A nanobody against a Butyricimonas UpxY family antiterminator

The target was a UpxY family transcription antiterminator from Butyricimonas, possibly a single domain of the full protein.

Target sequence: MEQTNWYAIYTAFRAEKRVKERLDQAGIMNYIPLRVVKQVLGGREKQVEVPLFSGCIFVRVTRSEFIRVLSLVGILSFLREGETPITYSDQQMESLRLLNAQANEIEIIEDYIPEYSPVRVVHGELSGLEGELMDDQEICRILVRVPRVGNVIAAVSKDSVVSL

Starting nanobody (VHH): EVQLVESGGGLVQPGGSLRLSCAASGFLFKYYYMSWVRQAPGKGLEWIGRISKGGSTSYNPSLQSLVTISRDNSKNTLYLQMNSLRAEDTATYYCARGFGKQLELYYWGQGTTVTVSS

Predicted structure:
Amino acid sequence: MEQTNWYAIYTAFRAEKRVKERLDQAGIMNYIPLRVVKQVLGGREKQVEVPLFSGCIFVRVTRSEFIRVLSLVGILSFLREGETPITYSDQQMESLRLLNAQANEIEIIEDYIPEYSPVRVVHGELSGLEGELMDDQEICRILVRVPRVGNVIAAVSKDSVVSL
Amino acid sequence: EVQLVESGGGLVQPGGSLRLSCAASGFLFKYYYMSWVRQAPGKGLEWIGRISKGGSTSYNPSLQSLVTISRDNSKNTLYLQMNSLRAEDTATYYCARGFGKQLELYYWGQGTTVTVSS
């Protein structure tokens, strides 16, 4: 009955950091995948910290806690498919966290990507990650699918994964 | 690694036309919005326009009548067609890709220089 799940919330434009602070102060478990990226123009470099998914924060709560979450300033809504809030498993969030933290380079693609075979990484820095193996191009890639939010993709060695 | 290589720049007379290309590699090109920007000597960056993965375009209103952006996903190539060129269009032209849906441009090519003079 009081099952916690991960949910996605939308924030006001450029409010992610402030909303995270309010969630932390309210004791609400949350995750924002952030990454420092390097801008390069004509040999000039600048580092910028950006969210992987603009305006999106993940919270781990029960359904009964939704009203408390929505009462915080800067939170617009929960992500829903129709009237049903979308849930994410602990494994999906851990895979996202691991990929974002450990992969050298990632791609963020918010468009739908056709489904690939599920795999788990068993060797290397991404060990423990579960995702889908994109093996139909010259470079093998691992895809962590976050339904209705986006896809995070990184290069992977085919030898480091096993089928699920 | 992400690579963007612009080409097609050079010297052109006023009133002329030029087509720039941008060869992309190291990422799944067909899934990205792509942009063109330029920088005239001694000036800041000026946004030219953007093209979605499906070919929908959005342009800087001041340049809209002079430029056309297109892409060929089978060749991983972005194009900028420029017409009726003027001396003020002299600039280095860059193609760029964002990070996710960010409007900021995070990966840039080396640029190709267009000089408009007689």
């Amino acid at each position: 009955m009081e099952q916690t799940n991960w949910y996605a919330i939308y924030t006001a434009f450029r409010a992610e950091k402030r909303v995270k602070e309010r969630l932390d102060q309210a004791g609400i478990m949350n995750y924002i995948p952030l990454r420092v990226v390097k801008q390069v123009l004509g040999g000039r470099e600048k580092q910028v910290e950006v969210p992987l998914f603009s305006g999106c924060i993940f919270v781990r709560v029960t359904r009964s806690e939704f009203i408390r979450v929505l009462s915080l300033v800067g939170i617009l809504s929960f992500l829903r498919e129709g009237e049903t809030p979308i849930t994410y498993s602990d494994q999906q969030m851990e895979s996202l966290r691991l990929l974002n933290a450990q992969a050298n380079e990632i791609e963020i693609i918010e468009d739908y990507i056709p489904e690939y075979s599920p795999v788990r990484v068993v060797h290397g820095e991404l060990s423990g990650l579960e995702g889908e193996l994109m093996d139909d191009q010259e470079i093998c890639r691992i895809l962590v699918r976050v339904p209705r939010v986006g896809n995070v993709i990184a290069a992977v060695s085919k030898d480091s994964v096993v089928s699920l | 690694e992400v690579q963007l290589v612009e080409s097609g720049g050079g010297l052109v007379q006023p009133g002329g036309s030029l087509r720039l290309s941008c060869a992309a590699s190291g990422f799944l090109f067909k899934y990205y919005y792509m942009s063109w920007v330029r920088q005239a000597p001694g000036k800041g960056l000026e946004w030219i326009g953007r093209i979605s993965k499906g070919g929908s375009t959005s342009y800087n209103p001041s340049l809209q009548s002079l430029v056309t952006i297109s892409r060929d996903n089978s060749k991983n190539t972005l194009y900028l067609q420029m017409n009726s060129l003027r001396a003020e269009d002299t600039a280095t032209y860059y193609c760029a890709r964002g990070f996710g849906k960010q409007l900021e441009l995070y990966y840039w090519g080396q640029g190709t220089t267009v000089t408009v003079s007689s």

The site spanned several strands and neighboring loops. It offered hydrophobic side chains, including target Val37, Val48, Val50, Leu52, Ile108 and Ile109, along with acidic Glu107, Glu110 and Asp111. Numbering is sequential along each chain and follows no antibody scheme.

All structures were modeled, and the binding effects estimated from them have not been tested experimentally. Each mutant was made from, and compared with, the best binder so far, called the working design.

Mutant 1. Tyr32Phe, Lys101Ser and Tyr106Ile gave a large predicted loss. In the starting binder, Tyr32 in CDR1 hydrogen-bonded to target Glu107 and lay against target Ile109. In CDR3, Lys101 formed a salt bridge with target Glu110, and Tyr106 rested on target Val37 and Gln39. The changes removed a hydroxyl, a charge and an aromatic ring, and the mutant could not be placed reliably on the target.

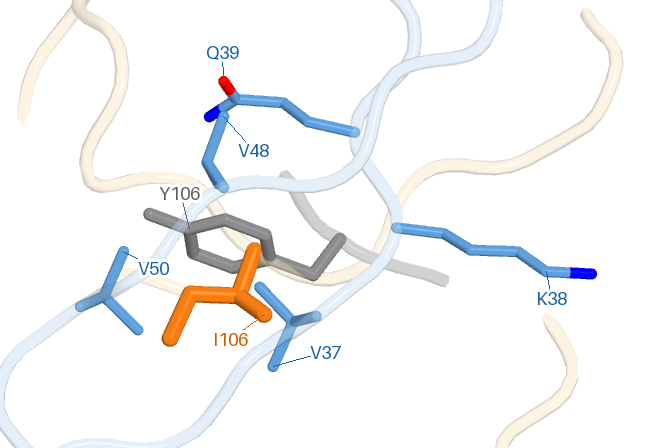
Tyr106Ile beside target Val37, Gln39 and Val48, with the old side chain gray, the new one orange and target residues blue. Dashes in these pictures mark polar contacts in a single prediction; the text goes by what most predictions agree on, which may be fewer bonds.

Mutant 2. Tyr32Phe and Tyr106Ile, with Ser58Asp in CDR2, also produced a large predicted loss. Binder Ser58 had made no lasting contact with the target. The binding mode was again uncertain, so keeping the binder's Lys101, the partner of target Glu110, was not enough to support this combination.

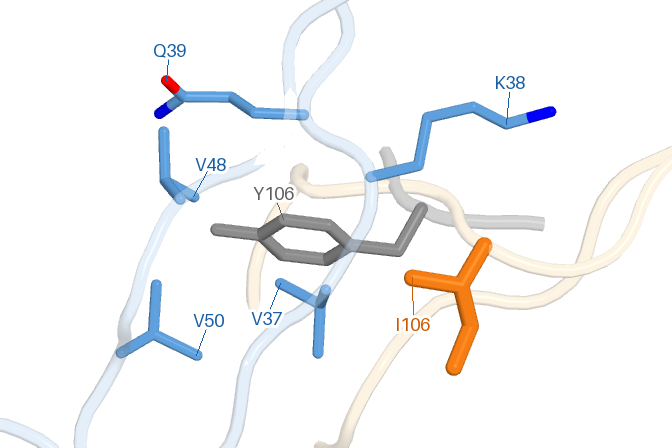
Tyr106Ile with target Val37, Lys38 and Gln39.

Mutant 3. Lys53Thr, Lys101Ser and Tyr106Ile led to a predicted loss. Lys53 in CDR2 had paired with target Asp111, so the binder gave up both of its lysine salt bridges. Reduced attraction to the acidic stretch may have contributed, but there was no dependable model of the new contacts.

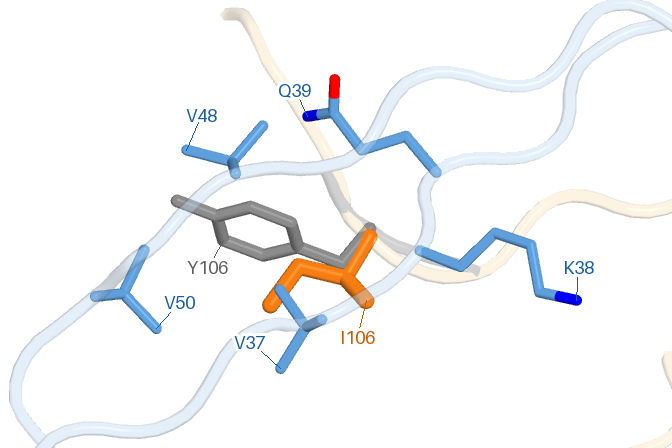
Tyr106Ile overlaid on the working design's pose, near target Val37, Gln39 and Val48.

Mutant 4. Lys101Ser and Tyr106Ile alone brought a large predicted loss. The modeling did not settle what replaced the salt bridge to target Glu110 or the ring's contacts with target Val37 and Gln39. Mutant 3 had fared less badly, which hinted that its Lys53Thr change had not been the problem.

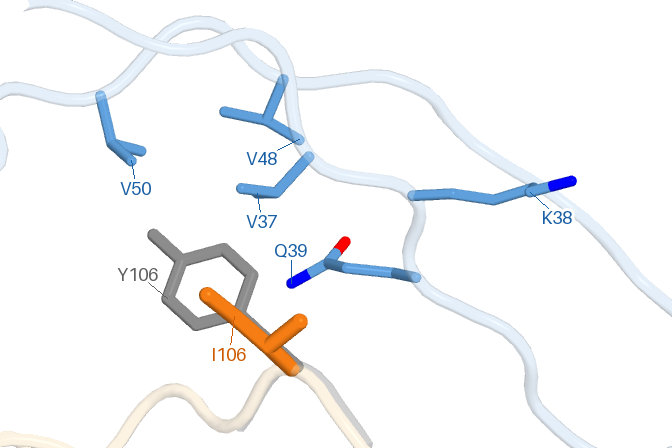
Tyr106Ile superimposed on the working design's pose, with target Val37, Val48 and Val50.

Mutant 5. Gly54Asp, Lys101Ser and Tyr106Ile gave a predicted gain and became the working design. Binder Ser101 hydrogen-bonded to target Glu110 in place of the salt bridge. Binder Ile106 kept the contact with target Val37 and exchanged target Gln39 for Val48, a natural setting for a branched hydrocarbon, while framework Trp108 lost touch with target Val40. Only Gly54Asp separated this mutant from mutant 4, so it made the difference in this background. The contacts did not explain why, since neither glycine nor aspartate there steadily engaged the target. An effect on CDR2 shape was one possibility.

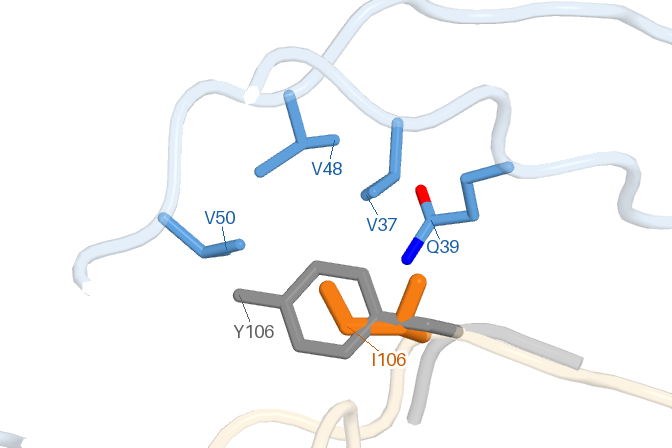
Tyr106Ile among target Val37, Gln39, Val48 and Val50.

Mutant 6. Tyr31Phe with Ser101Arg left predicted binding essentially unchanged. The CDR1 ring stayed on target Ile109, while its other contact moved from target Ile113 to Asp111. Binder Arg101 turned the hydrogen bond with target Glu110 back into a salt bridge. Unless the changes offset each other, neither the hydroxyl at binder position 31 nor a charge at 101 mattered much. Neither change was kept.

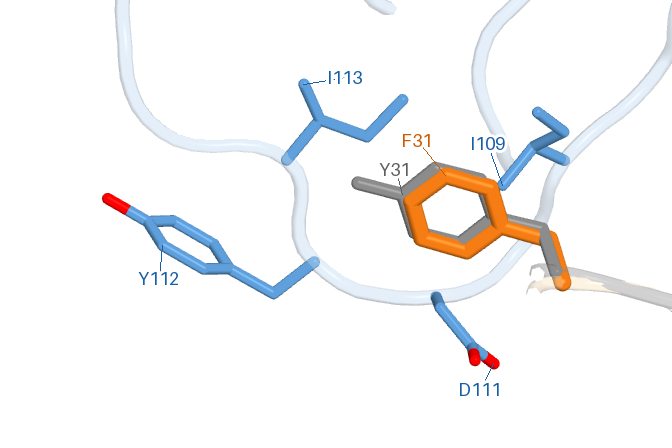
Tyr31Phe with target Ile109, Asp111 and Ile113.

Mutant 7. Phe99Tyr and Ser101Pro resulted in a large predicted loss. Phe99 in CDR3 had sat among target Arg35, Val37, Val50, Leu52, Ile106 and Ile108, a mostly nonpolar environment where a hydroxyl could be costly to bury. Proline could not reproduce the serine's hydrogen bond to target Glu110 and would constrain the loop. Either might have been responsible, as no clear binding mode emerged.

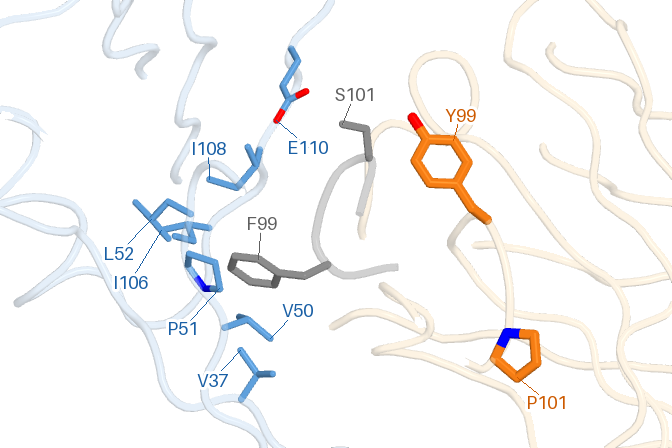
Phe99Tyr and Ser101Pro overlaid on the working design's pose, with target Val37, Leu52, Ile108 and Glu110.

Mutant 8. For Tyr31Lys with Gln102Trp, the outcome was a large predicted loss. Binder Tyr31 had covered target Ile109 and Ile113, and Gln102 in CDR3 had hydrogen-bonded to the backbone of target Pro51. The mutant's placement was uncertain, but a charge beside the isoleucines and a bulky ring in place of the amide were both plausible liabilities.

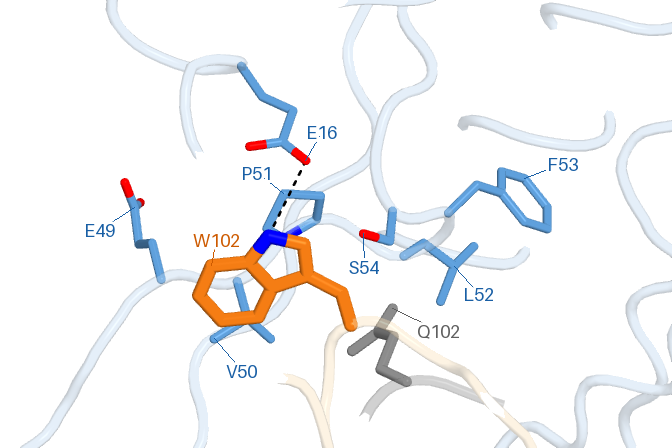
Gln102Trp near target Pro51, Leu52 and Ser54.

Mutant 9. Tyr32Phe, together with the reversions Ser101Lys and Ile106Tyr, gave a large predicted loss. These changes removed the hydroxyls that bonded to target Glu107 and Glu110 and put a larger side chain at the position facing target Val37 and Val48. Although the starting CDR3 sequence was restored, no convincing complex was obtained.

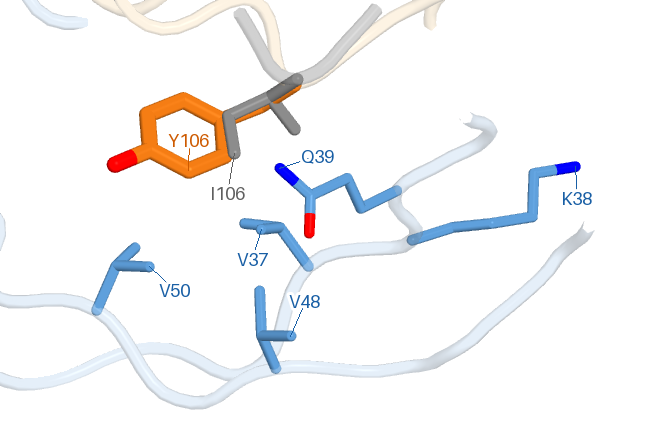
Ile106Tyr with target Val37, Gln39 and Val48.

Mutant 10. Tyr32Phe, Leu103Pro and Ile106Tyr came out as a large predicted loss. Binder Phe32 kept target Ile109 but lost target Glu107, and binder Phe99 parted from target Ile106. Other contacts appeared: binder Tyr106 spread over target Val37, Gln39, Val48 and Val50, and binder Ser101 added a backbone hydrogen bond with target Glu110. In CDR3, where Leu103 had had no steady partner, Pro103 grazed target Arg14, and neighboring Glu104 formed a salt bridge with that arginine. The additions apparently did not make up for the lost contacts or for possible loop strain.

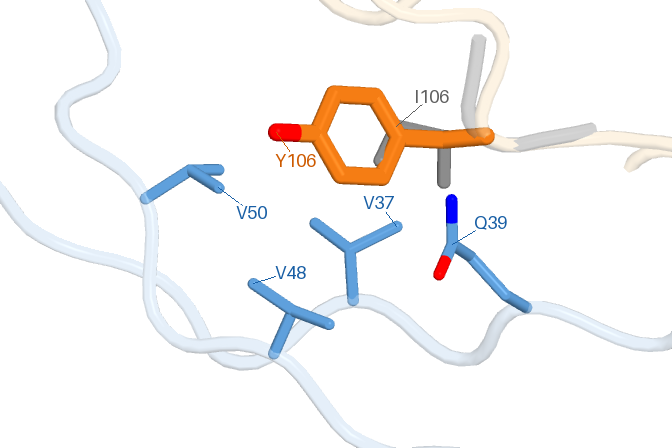
Ile106Tyr beside target Val37, Gln39, Val48 and Val50.

Mutant 11. Tyr33Ala and Lys53Thr yielded a predicted gain, and both joined the working design. Binder Thr53 replaced the salt bridge to target Asp111 with a hydrogen bond, and a short side chain may pay less than a flexible lysine to hold such a contact. Position 33 in CDR1 had no steady target contact before or after, so any contribution from it was probably indirect. The two changes were not separated here.

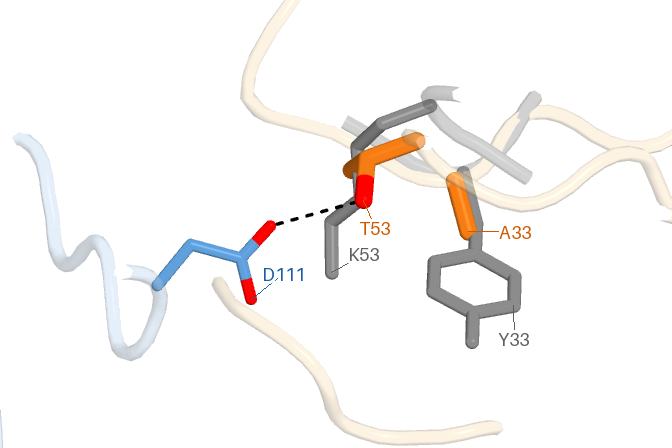
Lys53Thr and Tyr33Ala with target Asp111.

Mutant 12. Ile106Phe with Tyr107Ser produced a large predicted loss. In the working design's CDR3, Ile106 lay against target Val48 and Val50, while Tyr107 only brushed target Val37 and Lys38. Phenylalanine may have fitted the valines poorly, or the tyrosine may have been supporting the loop. The mutant's model was too uncertain to distinguish these explanations.

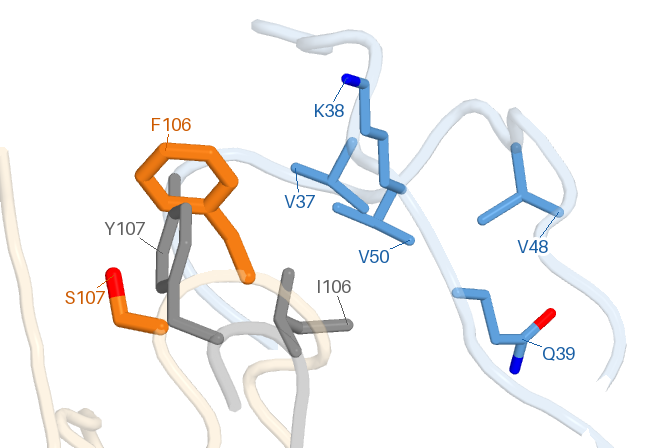
Ile106Phe and Tyr107Ser near target Val37, Lys38, Val48 and Val50.

Mutant 13. Leu28Ile, Phe99Ile and Gln102Thr added up to a large predicted loss. Leu28 in CDR1 had contacted target Glu107, Ile109 and Arg141, with a backbone hydrogen bond to the glutamate. Binder Phe99 had occupied the hydrophobic patch, and binder Gln102 had reached target Pro51 and Ser54. All three replacements branch close to the backbone, and those at 99 and 102 are shorter than the originals. They may have failed to reach their partners, though no reliable structure showed this.

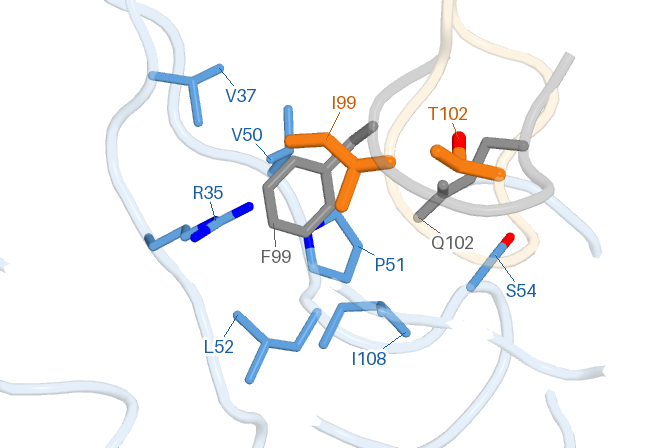
Phe99Ile and Gln102Thr with target Val50, Pro51, Leu52 and Ser54.

Mutant 14. Tyr32Phe, Asp54Gly and Ser58Asp brought a predicted gain and were carried forward. Binder Phe32 stayed against target Glu107 and Ile109. That glutamate lost its hydrogen bonds with binder residues 32 and 28 but acquired a salt bridge with binder Arg97, which may have compensated. Binder Ile106 also regained target Val37. The CDR2 changes moved an aspartate from position 54 to 58, neither of which steadily touched the target. Tyr32Phe and Ser58Asp had both appeared in losing mutants, so their value probably depended on the surrounding sequence.

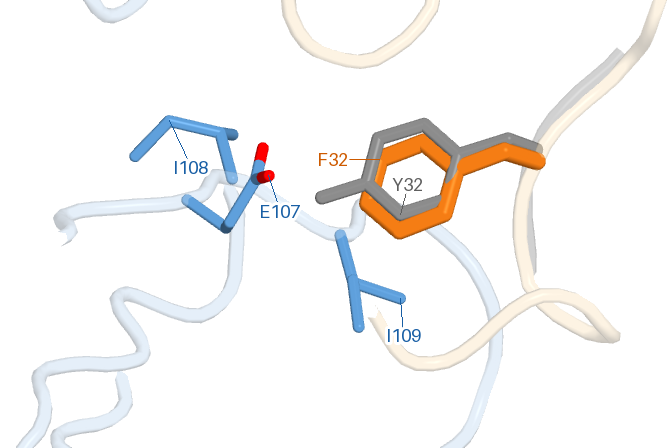
Tyr32Phe with target Glu107, Ile108 and Ile109.

Mutant 15. Phe32Tyr, Phe99Tyr and Ile106Tyr gave a large predicted loss. The replaced binder residues had made packing contacts: Phe32 with target Glu107 and Ile109, Phe99 with target Val37, Val50, Leu52 and Ile108, and Ile106 with target Val37 and Val48. The new arrangement was unresolved, but the result was consistent with the hydrophobic patch disfavoring added bulk or polarity.

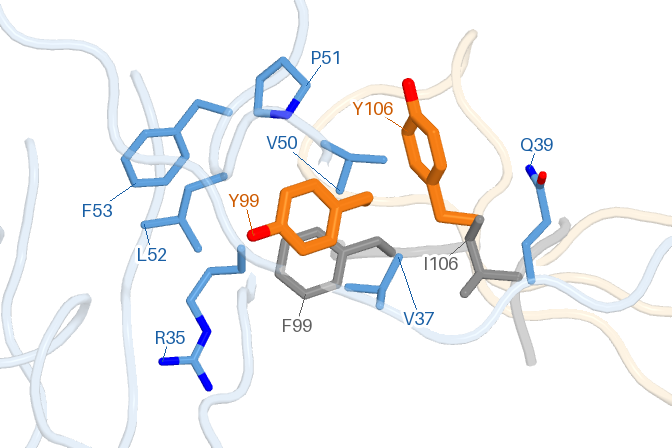
Phe99Tyr and Ile106Tyr among target Val37, Gln39, Val50 and Leu52.

The best design overall was mutant 14, a large predicted gain over the start, with a confidently modeled interface. It carried Tyr32Phe, Tyr33Ala, Lys53Thr, Ser58Asp, Lys101Ser and Tyr106Ile, with position 54 back to glycine.

Final sequence: EVQLVESGGGLVQPGGSLRLSCAASGFLFKYFAMSWVRQAPGKGLEWIGRISTGGSTDYNPSLQSLVTISRDNSKNTLYLQMNSLRAEDTATYYCARGFGSQLELIYWGQGTTVTVSS

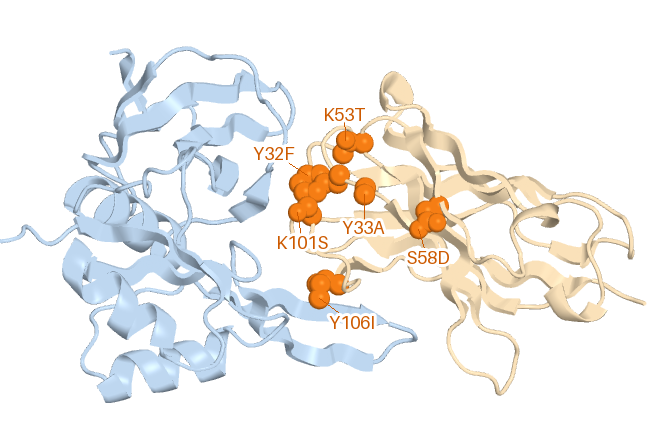
The final complex, with the target pale blue, the binder pale orange and side chains that differ from the start as orange spheres.

The predictions favored a binder that covered this target's hydrophobic surfaces with nonpolar groups. Binder Phe99 lay on target Val37, Val50, Leu52 and Ile108, binder Ile106 on target Val37 and Val48, and aromatic rings at binder positions 31 and 32 on target Ile109. Framework Leu45, Tyr94 and Trp108 extended the final interface over target Leu41, though they were never varied.

At the acidic stretch, the favored design paired binder Arg97 with target Glu107, while small hydroxyl side chains at binder positions 53 and 101 sufficed for target Asp111 and Glu110. Binder Gln102 supplied a hydrogen bond to the backbone of target Pro51. Every improved design also had an aspartate at binder position 54 or 58, for reasons the contacts did not reveal.

The predictions disfavored combinations that replaced binder Phe99 or Gln102, introduced proline into CDR3, placed lysine at 31, or returned an aromatic ring to 106. Each of those changes was tested only alongside others, so none could be blamed alone. Several changes in the final design first appeared in predicted losses, which argued for judging each side chain within the sequence around it.